Substitutions in a minibinder against 6-pyruvoyl tetrahydrobiopterin synthase

The starting design, a 78-residue minibinder, sat with its first two helices against a largely helical face of 6-pyruvoyl tetrahydrobiopterin synthase. All structures and binding effects described here were computed, not measured in a laboratory.

Target sequence: MFTLEKRFTFEASHCLHHHDSKCNRLHGHSYALVVEVTAEQLVLDGPKRGMVMDFDDITTYVRPLLVDYLDHHHLNDTLGTDSPTAEFIAYWAYKYLQAHLPHLSAVTVEETPTTRATYRPRPGARVLPNEGEDGHAATLR

Starting design: VNENEYSDEDGFEFAYILIRRLAKEVNKPKLSKKERKRLLKRAKYEKIYLKYLEKYPDNPEAKEMLEIYKELLKKLEQ

A model of the two together, with the target as the first chain:
């Protein structure tokens, strides 16, 4: 099994209930977003032969998430929560990327250089709002 | 089976946030042509997440949000 990781940095602010009683003092962090892609085998043919996937393709799919929701944003607003913890950000980012980034296996958010949170769904778990390909729709009759 | 890995309510809320976020950007008073093209690409990228709203066509809130999305696309496309 092969795994690729690509690390992205972003600067964002948030307001946590316990850190700011009035929430008039913003908390800013230099975050990292680590996107993990996993595959059983490498690409067999074509210009990407010997790769799990091209790192530039990972960047292409992650860019809307970074630009429009994370980098230089107030995460409470863009992610729609009053508690944008590293765990919540990782889960939210996974949901955003899953439909478009093939073989996505995990998302990690580093809030400090020494602390991080990873969302890794169990194999076969459904995370997307669509009915997906797991066959549950077929059992509804 | 229902281990809270995903749910209809979570998907509904996620789609709702995406539409509200898009509306905030589209309804800005000074929206350049470059920003309109970027927002149109984002709207098309996010469209797959609207499936939870589309699964409940008789839900009044889902109907309203889907209509808002359609109006946002019209504004972005002219």
């Amino acid at each position: 099994m092969f795994t690729l990781e690509k690390r992205f940095t972003f600067e964002a602010s948030h307001c946590l209930h316990h850190h700011d009683s009035k929430c008039n003092r913003l908390h800013g962090h230099s975050y990292a977003l680590v996107v993990e892609v996993t595959a059983e085998q490498l690409v067999l043919d074509g210009p990407k032969r010997g790769m799990v996937m091209d790192f530039d393709d990972i960047t292409t799919y992650v860019r809307p998430l970074l630009v429009d929701y994370l980098d230089h944003h107030h995460l409470n607003d863009t992610l729609g929560t009053d508690s944008p913890t590293a765990e919540f950000i990782a889960y939210w980012a996974y949901k955003y990327l899953q439909a478009h980034l093939p073989h996505l296996s995990a998302v990690t958010v580093e809030e400090t250089p020494t602390t991080r949170a990873t969302y890794r769904p169990r194999p076969g778990a459904r995370v997307l709002p669509n009915e997906g390909e797991d066959g549950h729709a077929a059992t509804l009759r | 089976v229902n281990e809270n890995e995903y749910s209809d309510e979570d998907g509904f809320e996620f789609a709702y946030i995406l539409i509200r976020r898009l509306a905030k950007e589209v309804n800005k008073p000074k929206l350049s042509k470059k920003e309109r093209k970027r927002l149109l690409k984002r709207a098309k990228y996010e469209k797959i997440y609207l499936k939870y709203l589309e699964k409940y066509p008789d839900n009044p809130e889902a109907k309203e949000m889907l209509e808002i999305y359609k109006e946002l696309l019209k504004k972005l496309e002219q």

On the binder's first helix, Phe14 and Leu18 covered an aromatic patch formed by target Tyr69, Trp92 and Tyr96. On the second, Arg38 and Arg42 formed salt bridges with target Asp68, while Glu46 hydrogen-bonded to target Tyr69 and Tyr96.

Step 1 changed binder tyrosine 6 to tryptophan and lysine 55 to asparagine, and predicted affinity stayed about level. In the N-terminal loop, Tyr6 had rested on target Val127 and Leu128, whereas tryptophan met Lys95, Gln98 and Val127, apparently an even trade. Position 55 remained peripheral. The starting design stayed the current lead.

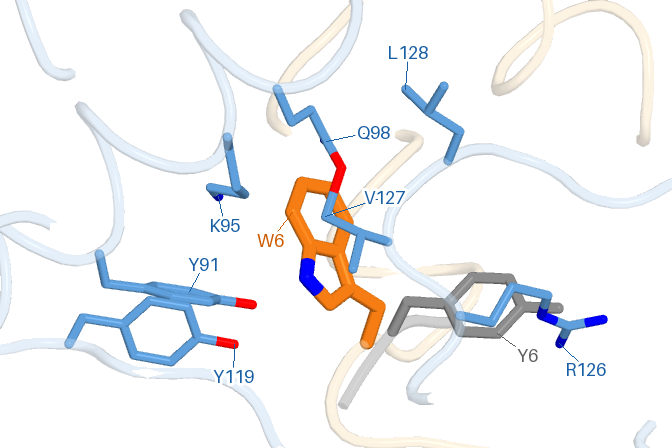
Tyrosine 6 (gray) to tryptophan (orange), with target residues including Lys95, Gln98 and Val127 in blue. The close-ups each come from a single predicted structure, whose polar contacts are dashed; the description keeps to bonds found in a majority of the models.

Step 2, arginine 21 to isoleucine with arginine 42 to lysine, had a negative predicted effect. Isoleucine still touched target Tyr69 but lost Thr78 and the hydrogen bond to the Asp68 backbone. Lysine kept the positive charge without keeping the Asp68 salt bridge. Either polar loss could have contributed.

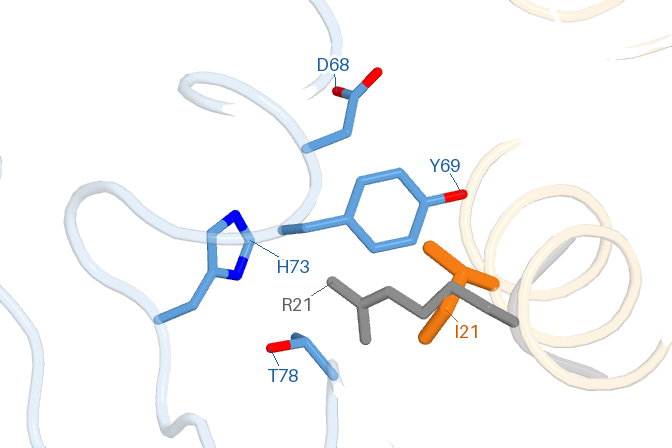
Arginine 21 to isoleucine, beside target Asp68, Tyr69 and Thr78.

In step 3, tyrosine 45 to lysine and tyrosine 52 to valine made the design far less likely to bind, by the model. These second-helix rings had covered target Pro64, Tyr96 and His100, and Leu128 and Pro129, respectively. The variant could not be placed reliably, so lost aromatic packing was only a plausible cause.

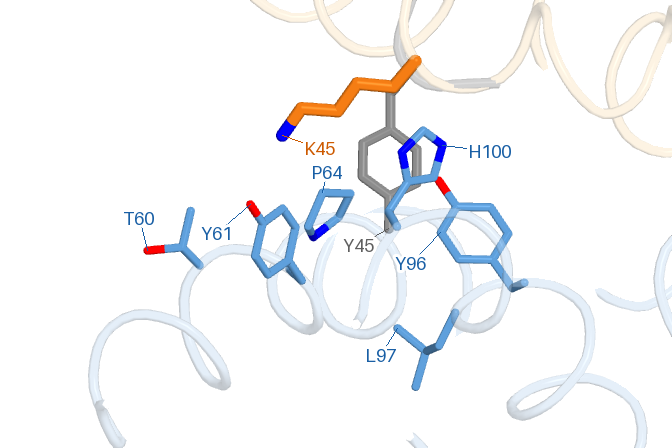
Tyrosine 45 to lysine, overlaid on the earlier pose near target Pro64, Tyr96 and His100.

Step 4 combined phenylalanine 14 to leucine, arginine 38 to lysine, tyrosine 49 to isoleucine and tyrosine 52 to serine. Predicted affinity decreased sharply, and no dependable complex emerged. Binder Phe14 and Tyr49 had both pressed against target Tyr96, so removing their rings may have hollowed out the interface, although no substitution was isolated.

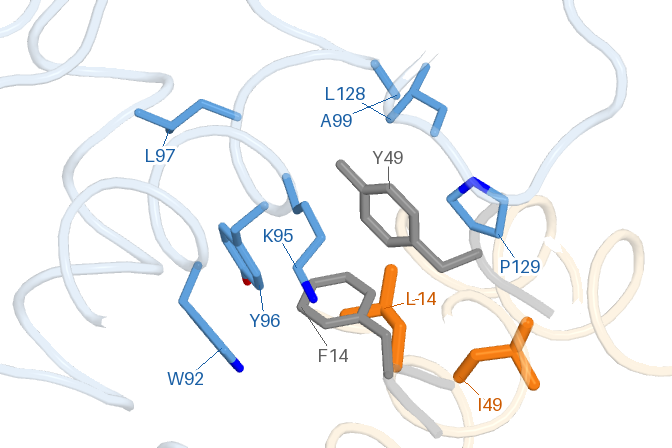
Tyrosine 49 to isoleucine and phenylalanine 14 to leucine, on the earlier pose around target Trp92 and Tyr96.

For isoleucine 17 to phenylalanine and glutamate 46 to tyrosine, in step 5, the predicted effect was strongly negative. Binder Ile17 had lain against target Gly80, and Glu46 had linked target Tyr69 and Tyr96. Bulky rings might have crowded either site, but the new arrangement was uncertain.

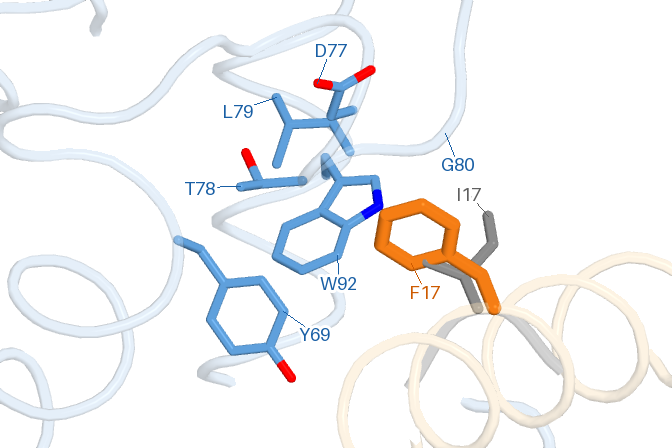
Isoleucine 17 to phenylalanine, on the earlier pose beside target Leu79 and Gly80.

Step 6 changed tyrosine 6 to phenylalanine and tyrosine 45 to arginine, and predicted affinity increased. As the binder shifted, position 6 left target Val127 and Leu128 for Tyr91 and Lys95. Arg45 gave up a hydrogen bond to the target Tyr61 backbone but kept Pro64 and His100 and formed a salt bridge with Asp68. Binder Arg42 also gained a hydrogen bond to target Tyr69. Ring packing, charge pairing or both may have helped. This design became the current lead.

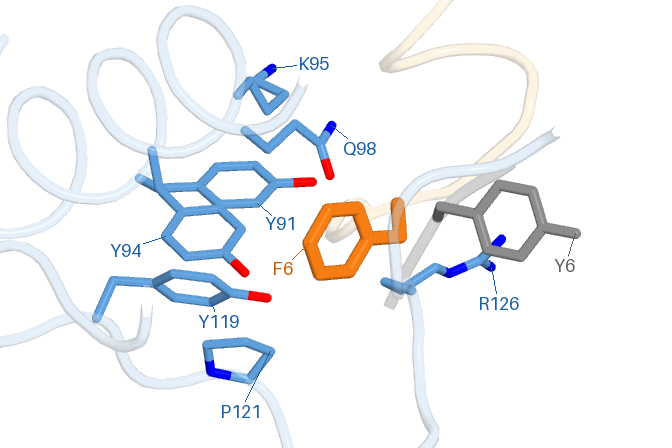
Tyrosine 6 to phenylalanine, among target Tyr91, Tyr94 and Lys95.

With aspartate 10 to glutamate and tyrosine 49 to phenylalanine, step 7 decreased predicted affinity. The longer acid on the first helix kept its hydrogen bond to target Tyr91 but lost the Lys95 salt bridge. Phenylalanine preserved packing against target Tyr96 and Ala99 but, lacking a hydroxyl, lost the bonds to the Lys95 and Tyr96 backbone. These polar contacts seemed to depend on exact length or chemistry.

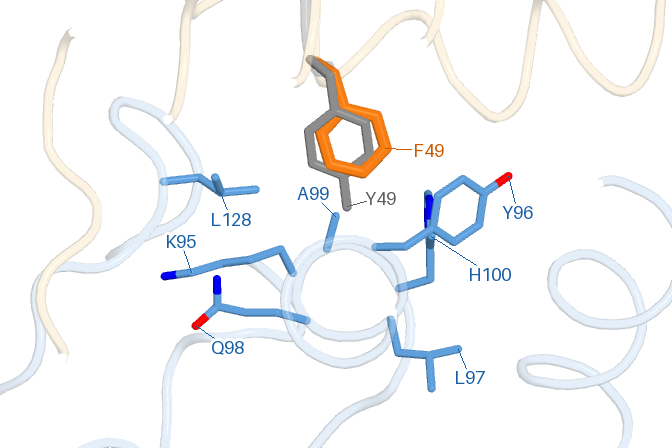
Tyrosine 49 to phenylalanine, near target Lys95, Tyr96 and Ala99.

Step 8 paired phenylalanine 6 to leucine with phenylalanine 14 to tyrosine, and the model found binding much less likely. No trustworthy placement remained. Leucine may have covered target Tyr91 and Lys95 less well, or the added hydroxyl may have fitted poorly where Phe14 had met target Trp92 and Tyr96.

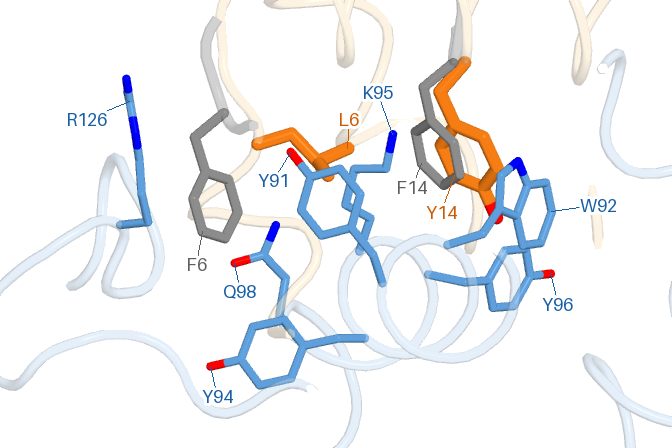
Phenylalanine 14 to tyrosine and phenylalanine 6 to leucine, on the earlier pose near target Tyr91 and Trp92.

Step 9 introduced phenylalanine 14 to leucine, leucine 18 to lysine, arginine 42 to methionine and glutamate 46 to aspartate, with a large negative predicted effect. The binder's position was unresolved. Possible causes included a charge entering the target's aromatic patch, a lost salt bridge to Asp68 and an acid too short to reach Tyr69 and Tyr96.

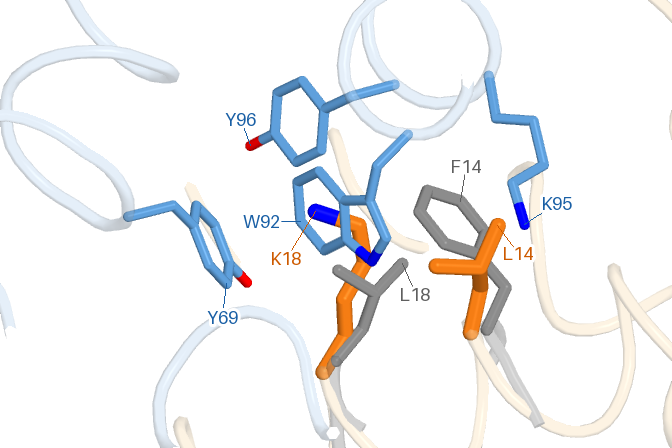
Phenylalanine 14 to leucine and leucine 18 to lysine, on the earlier pose against target Tyr69, Trp92 and Tyr96.

After aspartate 10 to glutamate and phenylalanine 14 to arginine in step 10, predicted affinity fell steeply. Both original residues had contacted target Lys95. Arginine would have brought a like charge beside it while removing a ring from Trp92, though no reliable structure confirmed this.

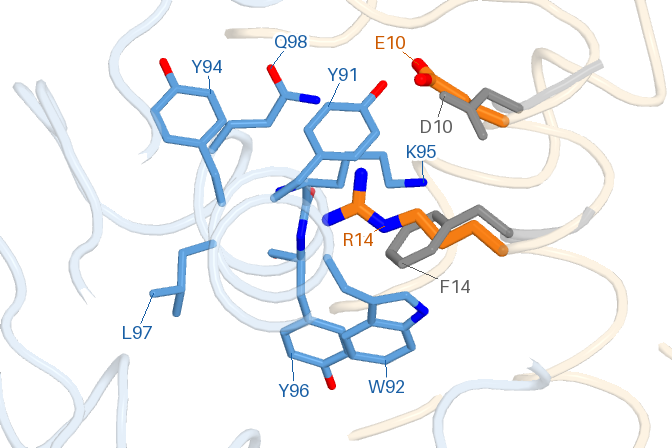
Phenylalanine 14 to arginine and aspartate 10 to glutamate, on the earlier pose near target Trp92 and Lys95.

Step 11 changed valine 1 to glutamine, glutamate 5 to proline, leucine 18 to valine and isoleucine 48 to valine. The predicted effect was positive, and all were carried forward into the current lead. Binder Gln1 and Pro5 made no lasting contact, Val48 kept target Ala99, and Val18 only grazed Tyr69 where leucine had spanned the aromatic patch. The shifted binder also lost Tyr49's bond to the target Lys95 backbone and brought Glu46 near the like-charged target Asp68. The contacts did not explain the gain.

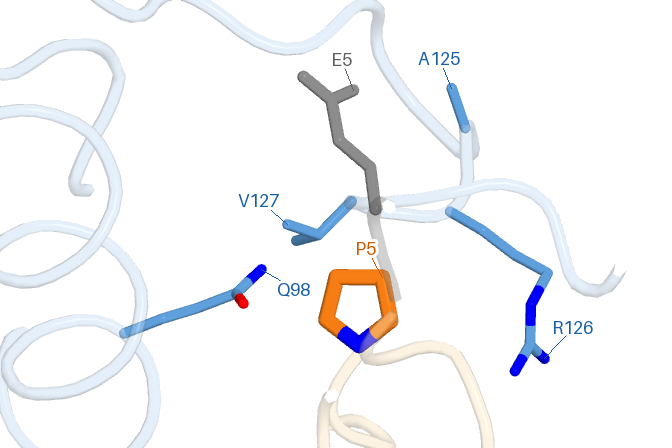
Glutamate 5 to proline, with the old binder overlaid on the new pose near target Arg126 and Val127.

Glutamine 1 to histidine and tyrosine 49 to leucine, in step 12, greatly decreased predicted affinity. Position 1 stayed off the interface, making position 49 the likelier cause. Leucine still touched target Tyr96 and Ala99 but lost the hydrogen bonds to the Tyr96 backbone and His100. The pose shifted, and new contacts between binder Tyr52 and target Lys95 evidently did not compensate.

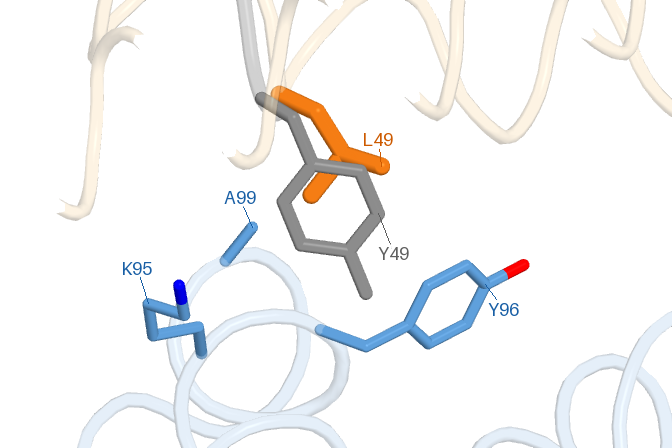
Tyrosine 49 to leucine, with the old binder on the new pose beside target Tyr96 and Ala99.

Step 13, aspartate 10 to histidine with phenylalanine 14 to tyrosine, left the design far less likely to bind, by the model. It removed the acid paired with target Lys95 and again added a hydroxyl to the ring facing Trp92. Without a credible complex, either remained suspect.

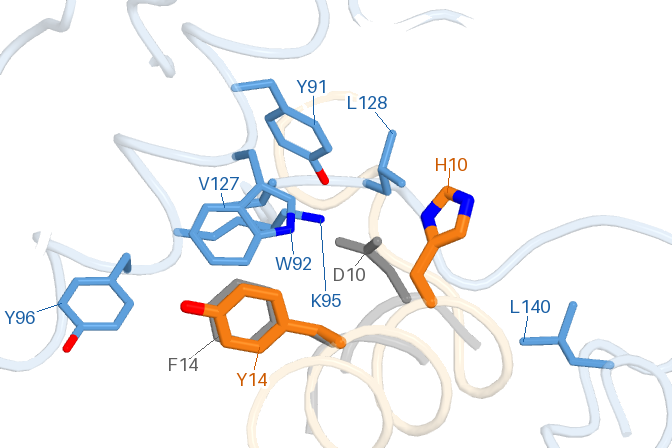
Phenylalanine 14 to tyrosine and aspartate 10 to histidine, on the earlier pose near target Tyr91, Trp92 and Lys95.

In step 14, tyrosine 49 to isoleucine and glutamate 61 to methionine had a strongly negative predicted effect. The binding geometry was unclear. Glu61, on the binder's third helix, had made no persistent contact, so suspicion fell on losing Tyr49's ring and its bonds to target Tyr96 and His100.

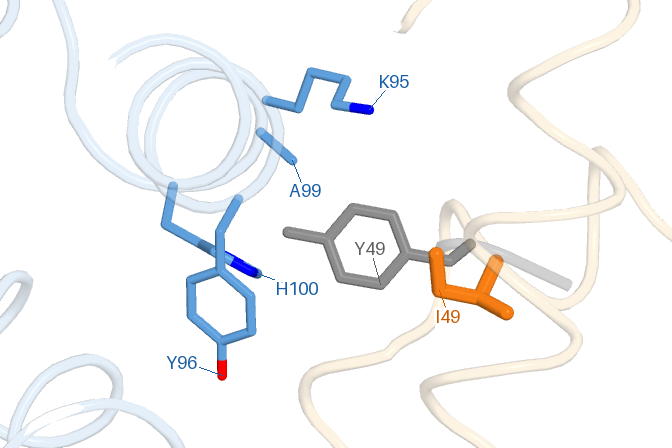
Tyrosine 49 to isoleucine, on the earlier pose near target Tyr96, Ala99 and His100.

Step 15 combined serine 7 to glutamate, glutamate 9 to phenylalanine, phenylalanine 14 to alanine and isoleucine 17 to tyrosine. Predicted affinity decreased greatly, with no settled pose. Positions 7 and 9 had contributed little contact, so a cavity over target Trp92 or crowding at Gly80 seemed the likelier explanations.

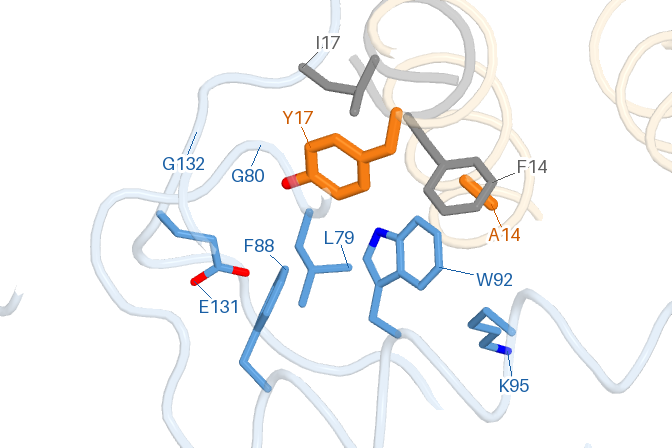
Isoleucine 17 to tyrosine and phenylalanine 14 to alanine, with target Leu79, Gly80 and Trp92.

Step 16 changed glycine 11 to methionine and isoleucine 17 to valine, making the design more likely to bind, by the model. Methionine reached target Lys95, where glycine had offered no side chain, and valine touched Leu79 as well as Gly80. The binder shifted, bringing Pro5 onto target Pro121 and Phe6 onto target Gln98. Broader packing may have helped, as may replacing a flexible glycine within a helix. Both substitutions were kept.

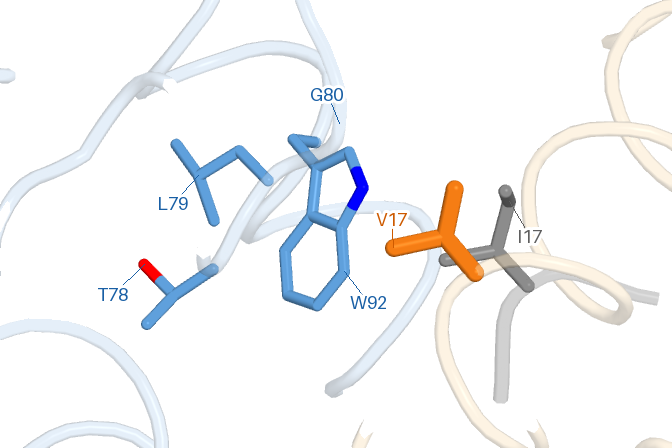
Isoleucine 17 to valine, beside target Leu79, Gly80 and Trp92.

The best design overall carried the substitutions of steps 6, 11 and 16, and was predicted to be far more likely to bind than the start, with a confidently modelled interface.

Final design: QNENPFSDEDMFEFAYVVIRRLAKEVNKPKLSKKERKRLLKRAKREKVYLKYLEKYPDNPEAKEMLEIYKELLKKLEQ

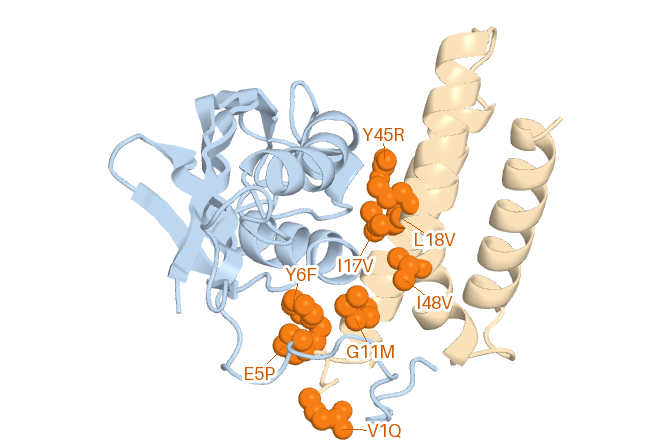
The final complex, with the target pale blue, the binder pale orange and side chains that differ from the start as orange spheres.

The predictions favored a nonpolar center bordered by specific polar contacts, although substitutions always came in groups and individual preferences remained inferences. At the center, binder Phe14 lay on target Trp92, Lys95 and Tyr96, and every design replacing it fared far worse. Compact aliphatic residues suited binder positions 17, 18 and 48, while Phe6 and Met11 extended the packing around target Lys95.

At the border, the predictions favored binder Asp10 for target Tyr91, Glu46 for target Tyr69 and Tyr96, and Tyr49, with its hydroxyl, for the target Tyr96 backbone and His100. Arginine suited binder positions 38, 42 and 45 around target Asp68, and position 21 against target Tyr69 and Thr78. The changes to avoid, by the model, were rings at 17 or 46, charge at 14 or 18, lysine in place of the arginines around Asp68, and replacement of binder Asp10, Phe14 or Tyr49.